Side-chain swaps in an antibody Fv against ATP synthase epsilon chain

Target, ATP synthase epsilon chain from the Terrabacteria group: MAKIHCRIITPQKLYREFDSDILTIETTEGQRGILPNHMPLVASLVIGKLSSVLDGEREEYAITGGLFYFRENKAEILVDAIESKEEIDLARAEQAKNRAEERIQHKREDIDLRRAEVALKKALNRIRVSKL

Starting Fv, numbered sequentially along each chain: VH: QVQLQQSGAELMKPGASVKISCKATGYIFTLSAIEWVKQRPGHGLEWIGEINLVFDSIHYNEKFKGKATFTADKSSNTAYMQLSSLTSEDSAVYYCARLGLFSLFASGYWGQGTSVTVSS VL: DIKMTQSPSSMYASLGERVTITCKASQDISGWLNWFQQKPGKSPKTLIYRADNLDDGVPSRFSGSGSGQDYSLTISSLEYEDMGIYYCLQNYGDLYTFGSGTKLEIK

The two are predicted to dock like this:
Amino acid sequence: MAKIHCRIITPQKLYREFDSDILTIETTEGQRGILPNHMPLVASLVIGKLSSVLDGEREEYAITGGLFYFRENKAEILVDAIESKEEIDLARAEQAKNRAEERIQHKREDIDLRRAEVALKKALNRIRVSKL
Amino acid sequence: QVQLQQSGAELMKPGASVKISCKATGYIFTLSAIEWVKQRPGHGLEWIGEINLVFDSIHYNEKFKGKATFTADKSSNTAYMQLSSLTSEDSAVYYCARLGLFSLFASGYWGQGTSVTVSS
Amino acid sequence: DIKMTQSPSSMYASLGERVTITCKASQDISGWLNWFQQKPGKSPKTLIYRADNLDDGVPSRFSGSGSGQDYSLTISSLEYEDMGIYYCLQNYGDLYTFGSGTKLEIK
């Protein structure tokens, strides 16, 4: 009956605006399910997935981190990058995976290794969402 | 060179529990996932489930929920599967494997298998 | 719970013969289909991942094809070392399923 009103925003644009029965987010403190009338919440999002269910229909998104604001049945979702399952180019995600794996094999500095591991996790996240 | 080394054969009594280890070498363990697979004579291969260390998730085949439990020790690069309340139906060879796109260096690799025999 | 129907369950073939093994999924799995070979007394070995990608070190006589629900493994010219049991695996979504296996013997 009650719905969550969702806005997903990137630095470039309003990506999508939609209603949802349930949001599932992956935060720095773990996975959280958000239902209508949930208490106000601010959370940091990790490299992970965002799931939305509306009238039994599930949508899956790969995100690269960001911030989640919830208040009065409105969710503001601020992400650095996002792709839906349908938008993910699997071949490009695999190329990003392979490139990150190569950088890890040929590591030179701790900072370079950490950046390569983040890149790998971003690519793997896109790949897992594409196959859901 | 990727290698998955499993613990040795186990002879168990009904009702006991057994813990099978799978030690990974040759790649970054915490950026991967481990699959567990059962093979009984005459039954082929059966997927038990996956522990994903990239996203800290675990998925079980419904048939094995309550039977199998997956854990991992990141400091020793070792994944574990515990089988509880053993019966003769649990007598099989069990494999750990890297299957699919979560592998860093190869598309797939299998451990050597661990034979579990439950006698009564 | 995606079901995999693998056929045939067993077959005999001659050296040099073209061999085809099939797997059908109960739903569209979008190419998330893999092929494995298991020789007697050994662990399975990956042959093909994601429908048509040959794993490292696998002879080029092996190939995979298919899309949607229907997938095939082909051996273009059978060799003695190809005897064994072949399995497909769908890894679509979070729950994976093996085919029942195909035993390949040389007559």

All structures and binding effects here were predicted by computation, and none is an experimental finding.

The first variant was light D94E, in CDR-L3. The original Asp94 only grazed the target's Leu132. The swap came out ahead of the starting design in the prediction and became the reference. Glu94 formed a salt bridge with target Lys49 and rested against Leu132, while heavy Phe102 lost contact with target Leu124. The extra methylene probably let the same negative charge reach a lysine that aspartate could not.

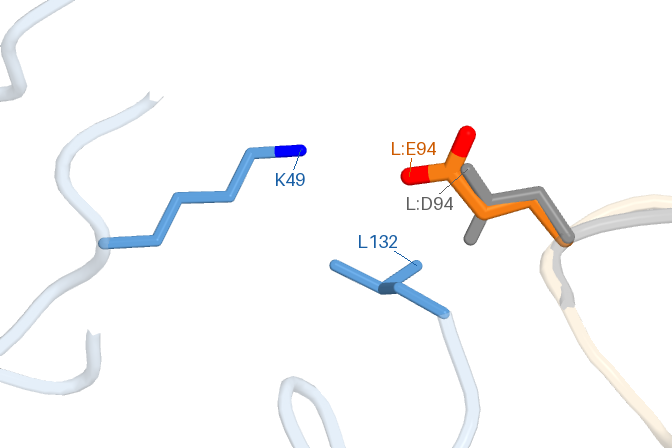
Light D94E beside target Lys49 and Leu132, with the old side chain in gray, the new one in orange and target residues in blue. These views use one predicted model apiece and draw its polar contacts as dashes; the text follows the consensus of the predictions, so the two can differ.

Heavy L101G removed a CDR-H3 side chain that lay against target Leu124. Predicted affinity was essentially unchanged, and the reference stayed. Gly101 made no lasting contact, but heavy Leu104 picked up target Glu101. Either the leucine contributed little or the loop made up for its loss.

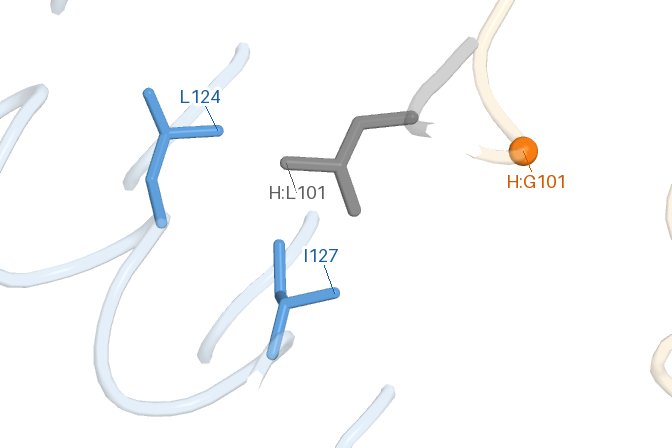
Heavy L101G with target Leu124 and Ile127.

Heavy F55L replaced a CDR-H2 ring that spanned Lys121, Leu124, Asn125 and Arg128 on a target helix. This variant underperformed the reference in silico and was dropped. Leu55 kept all of those contacts except Lys121, which formed a salt bridge with heavy Asp56. Heavy Leu31 also took over target Ile104 from heavy Ile28. A broad, flat ring probably covers this stretch of helix better than a smaller, branched side chain.

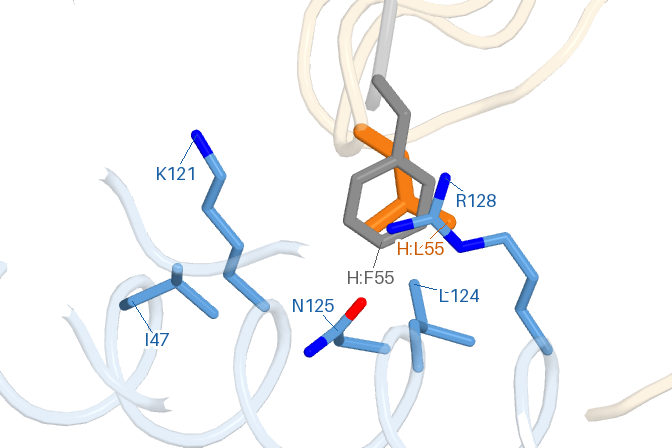
Heavy F55L with target Ile47, Lys121, Leu124, Asn125 and Arg128.

Light W32H changed the CDR-L1 tryptophan that touched target Leu90 and Lys131. It came out far behind in the prediction. His32 retained only Lys131, and the hydrogen bonds from light Gly93 and Tyr96 to that lysine disappeared, as did the one from light Tyr92 to target Lys85. The large indole seems both to cover a hydrophobic spot and to steady the contacts of neighboring CDR-L3, which the smaller, more polar imidazole apparently could not do.

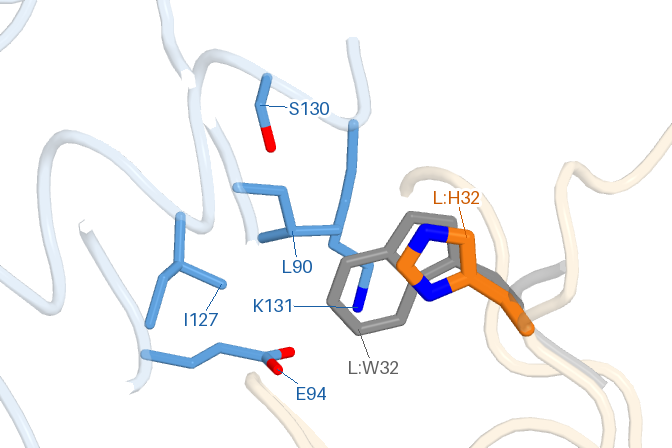
Light W32H with target Leu90, Glu94, Ile127, Ser130 and Lys131.

Heavy F55D + F102D + F105N exchanged three aromatic residues for polar ones. In the reference, Phe55 covered its helical patch, Phe102 had no stable partner, and Phe105 lay against target Glu101 and Glu102. The combination was expected to reduce affinity sharply. The Fv could not be placed reliably on the target, so there were no new contacts to read. Losing so much nonpolar surface is a plausible cause, though no single swap could be blamed.

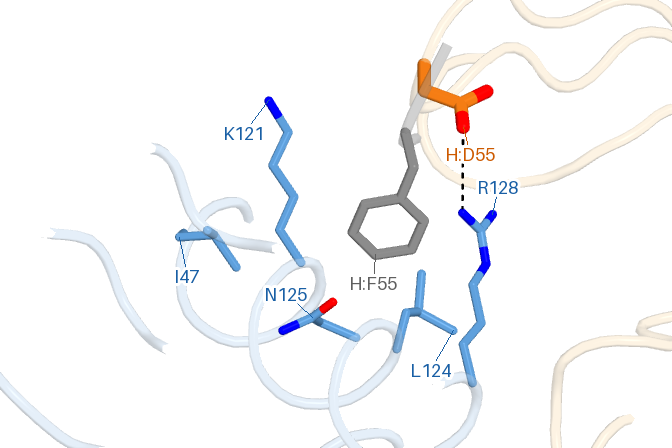
Heavy F55D, one of the variant's swaps, with target Ile47, Lys121, Leu124, Asn125 and Arg128.

The next variant combined heavy V54I + light N91L + light Y92D. Val54 touched target Lys121 and Leu124 and hydrogen-bonded to Lys121 through its backbone. Asn91 made a backbone hydrogen bond to target Lys131, while Tyr92 leaned on that lysine and hydrogen-bonded to target Lys85. The reference outperformed this variant in silico. Ile54 and Leu91 preserved the old contacts, but Asp92 only brushed Lys131, and light Tyr96 lost its bond to it. Heavy Ile28 left target Ile104, while CDR-H3 gained contacts with target Glu101, Leu124 and Arg128. A looser hold on Lys131 may have mattered, but the swaps were not tested separately.

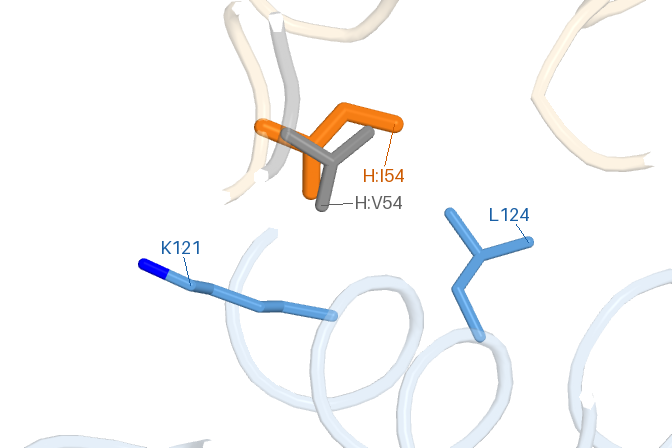
Heavy V54I, one of the variant's swaps, with target Lys121 and Leu124.

Heavy F55M put a flexible side chain in place of the ring lying across target Lys121, Leu124, Asn125 and Arg128. In the prediction it fell far behind the reference, and no trustworthy bound arrangement emerged. Taken with the leucine result, this suggested that hydrophobicity alone was not enough here and that the ring's shape and rigidity counted.

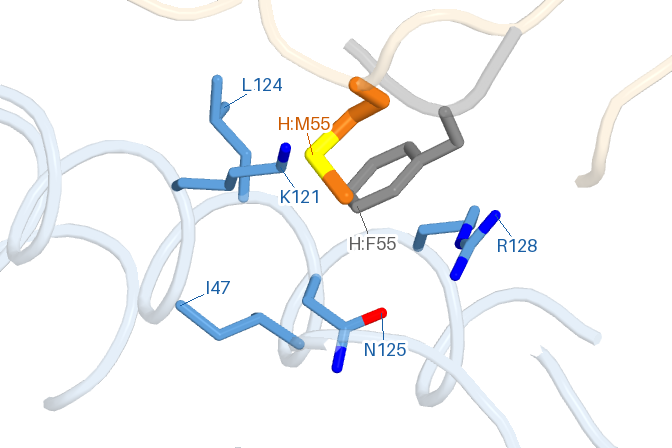
Heavy F55M with target Ile47, Lys121, Leu124, Asn125 and Arg128.

Light G93S added a side chain where the CDR-L3 backbone hydrogen-bonded to the backbone of target Lys131. The swap was expected to reduce affinity and was set aside. Ser93 had no persistent target contact, light Tyr92 lost both Lys85 and Lys131, and the salt bridge from light Glu94 to Lys49 broke. Glycine may permit a backbone shape or close approach on which both neighbors depend.

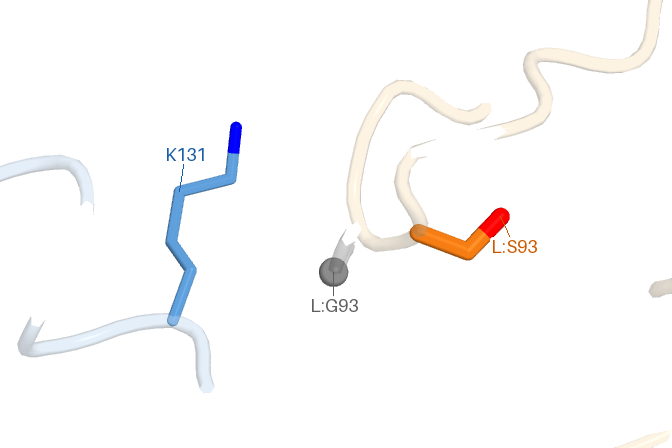
Light G93S with target Lys131.

Heavy L31I + light Y92M + light G93Y altered both chains. Leu31, in CDR-H1, had touched target Glu117 and Leu120, Tyr92 had engaged Lys85 and Lys131, and Gly93 had made its backbone bond to Lys131. The variant underperformed by a wide margin in silico, and its position on the target was uncertain. A bulky residue at 93 was a reasonable suspect, given the serine result, but the other swaps could have contributed.

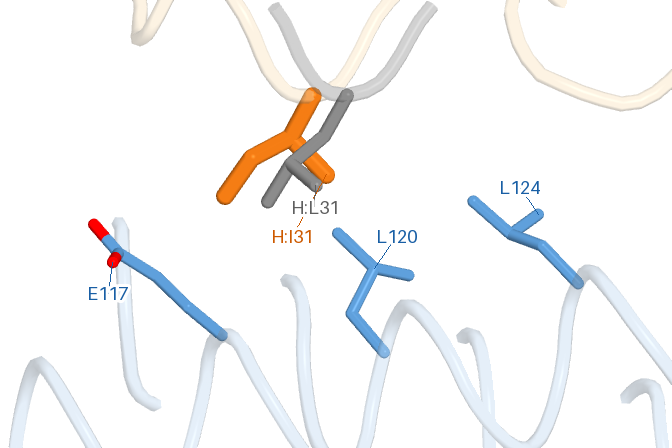
Heavy L31I, one of the variant's swaps, with target Glu117, Leu120 and Leu124.

Light R50F replaced a CDR-L2 arginine that touched target Leu90 and formed a salt bridge with target Glu94. It came out behind in the prediction. Phe50 kept the Leu90 contact but had no charge to offer the glutamate, which was the likeliest cost. Heavy Ile28 and Leu101 also lost their contacts, while heavy Leu104 gained one with target Glu101.

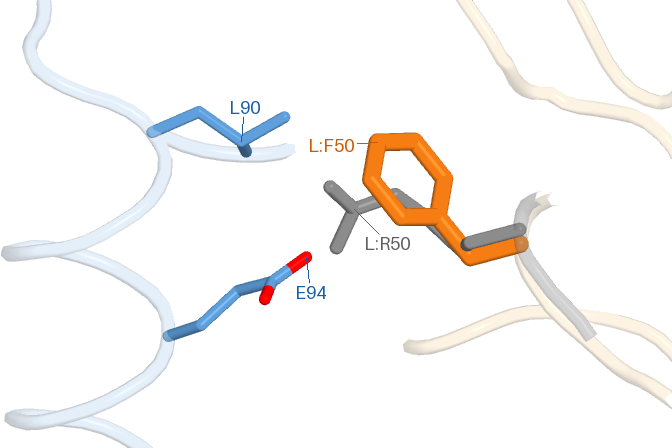
Light R50F with target Leu90 and Glu94.

Light Y92H changed the tyrosine that hydrogen-bonded to target Lys85 and lay against Lys131. This variant outperformed the reference in silico and replaced it, carrying light D94E along. His92 made only glancing contact with target Lys131 and Leu132, so the contacts did not explain the gain. The bond to Lys85 was evidently dispensable.

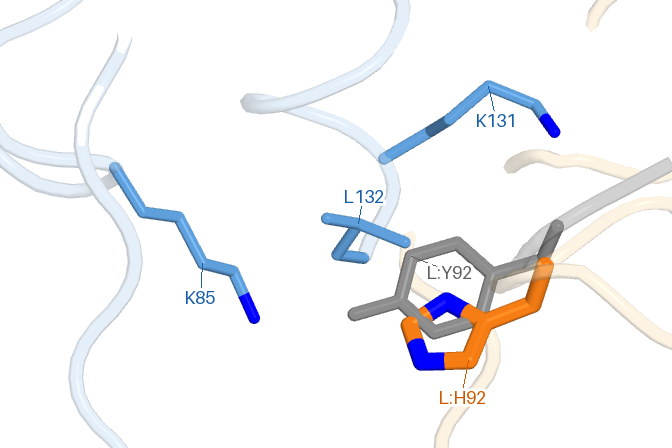
Light Y92H with target Lys85, Lys131 and Leu132.

Heavy L31I was then tried alone, on a reference in which Leu31 touched target Leu120. A reduction in affinity was expected, and the leucine was retained. Ile31 touched the same residue, leaving no obvious explanation. Branching closer to the backbone may have fitted the loop less well.

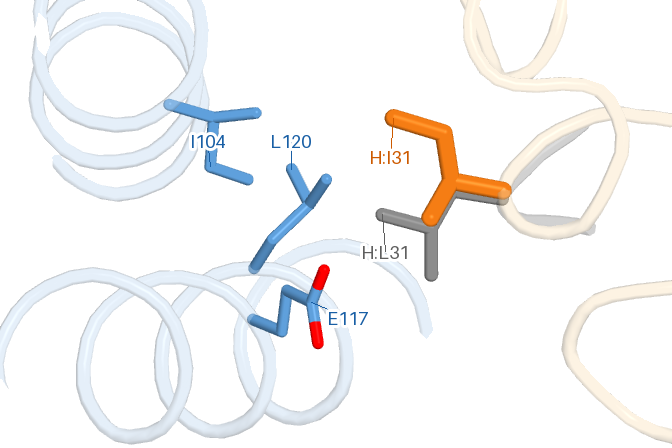
Heavy L31I with target Ile104, Glu117 and Leu120.

Heavy F102R + L104V + F105L reworked CDR-H3. At this stage Phe102 lay against target Leu124 and Arg128, Leu104 had no steady partner, and Phe105 touched target Asn98. The set was expected to enhance affinity and became the reference. Arg102 made a backbone hydrogen bond to target Lys97, Val104 met Glu101, and Leu105 settled against Glu101, Ile104 and Gln105. Heavy Ser103 gained a hydrogen bond to target Glu101, and heavy Leu101 and light Trp32 both reached Ile127. In exchange, light Arg50 left Leu90, and light Gly93 and Tyr96 lost hydrogen bonds to Lys131. Smaller hydrophobic residues may have let the loop sit closer to the helix around Glu101, although the credit belonged to the set as a whole.

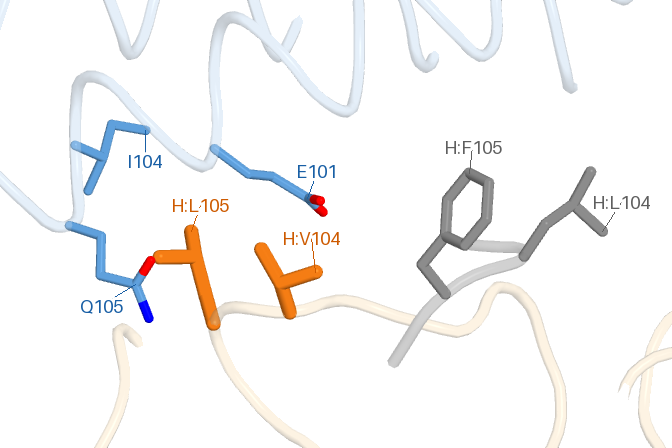
Heavy F105L and L104V with target Glu101, Ile104 and Gln105, with the old binder laid onto the new pose.

Heavy S103K replaced the serine that now hydrogen-bonded to target Glu101. The prediction put it far behind the reference. Despite their opposite charges, Lys103 scarcely met the glutamate, and although light Tyr96 regained its bond to Lys131, that did not make up the difference. The site probably suited a short hydrogen-bond donor better than a long, charged one.

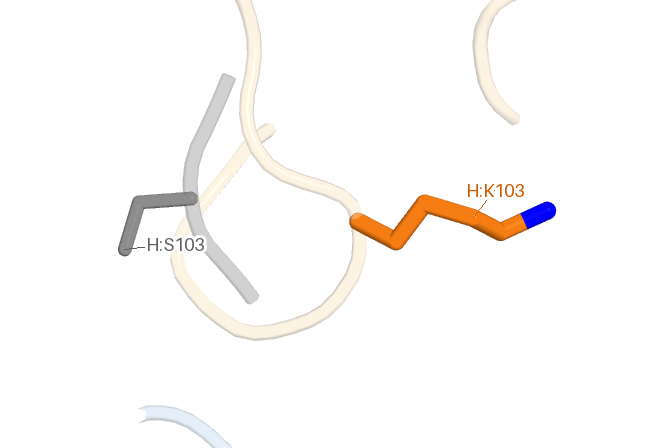
Heavy S103K, with the old binder laid onto the new pose and no target residue close enough to be drawn.

The best design overall carried light D94E + Y92H and heavy F102R + L104V + F105L. It came out far ahead of the start in the prediction, with a confidently modelled interface in which light His92 hydrogen-bonded to the backbone of target Lys131.

Final Fv: VH: QVQLQQSGAELMKPGASVKISCKATGYIFTLSAIEWVKQRPGHGLEWIGEINLVFDSIHYNEKFKGKATFTADKSSNTAYMQLSSLTSEDSAVYYCARLGLRSVLASGYWGQGTSVTVSS VL: DIKMTQSPSSMYASLGERVTITCKASQDISGWLNWFQQKPGKSPKTLIYRADNLDDGVPSRFSGSGSGQDYSLTISSLEYEDMGIYYCLQNHGELYTFGSGTKLEIK

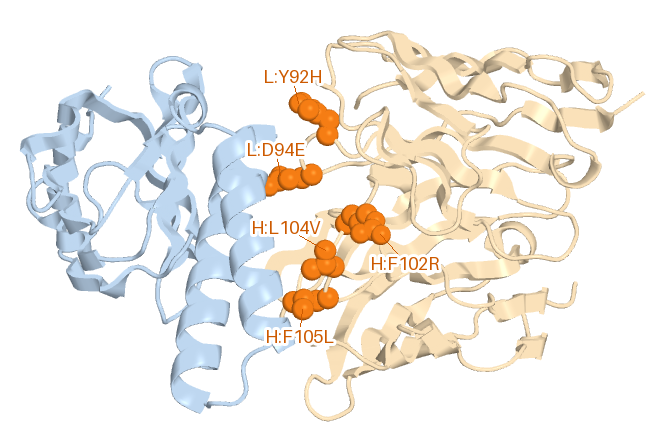
The final complex, with the target in pale blue, the binder in pale orange and side chains that differ from the start as orange spheres.

Against this target, the predictions favored nonpolar cover of the helices, supported by well-placed polar contacts. On the heavy chain, that meant phenylalanine at 55 across target Lys121, Leu124, Asn125 and Arg128, with Val54 alongside, and leucine at 31 against Leu120. The helix from target Lys97 to Gln105 suited a small hydrogen-bond donor at heavy 103, with Arg102, Val104 and Leu105 favored as a group. On the light chain, the predictions preferred tryptophan at 32 over target Leu90, Ile127 and Lys131, histidine at 92 and glycine at 93. They also favored salt bridges from light Arg50 to target Glu94 and from light Glu94 to target Lys49. They argued against shrinking or removing the rings at heavy 55 and light 32, adding a side chain at light 93, removing the charge at light 50, and placing isoleucine at heavy 31 or lysine at heavy 103.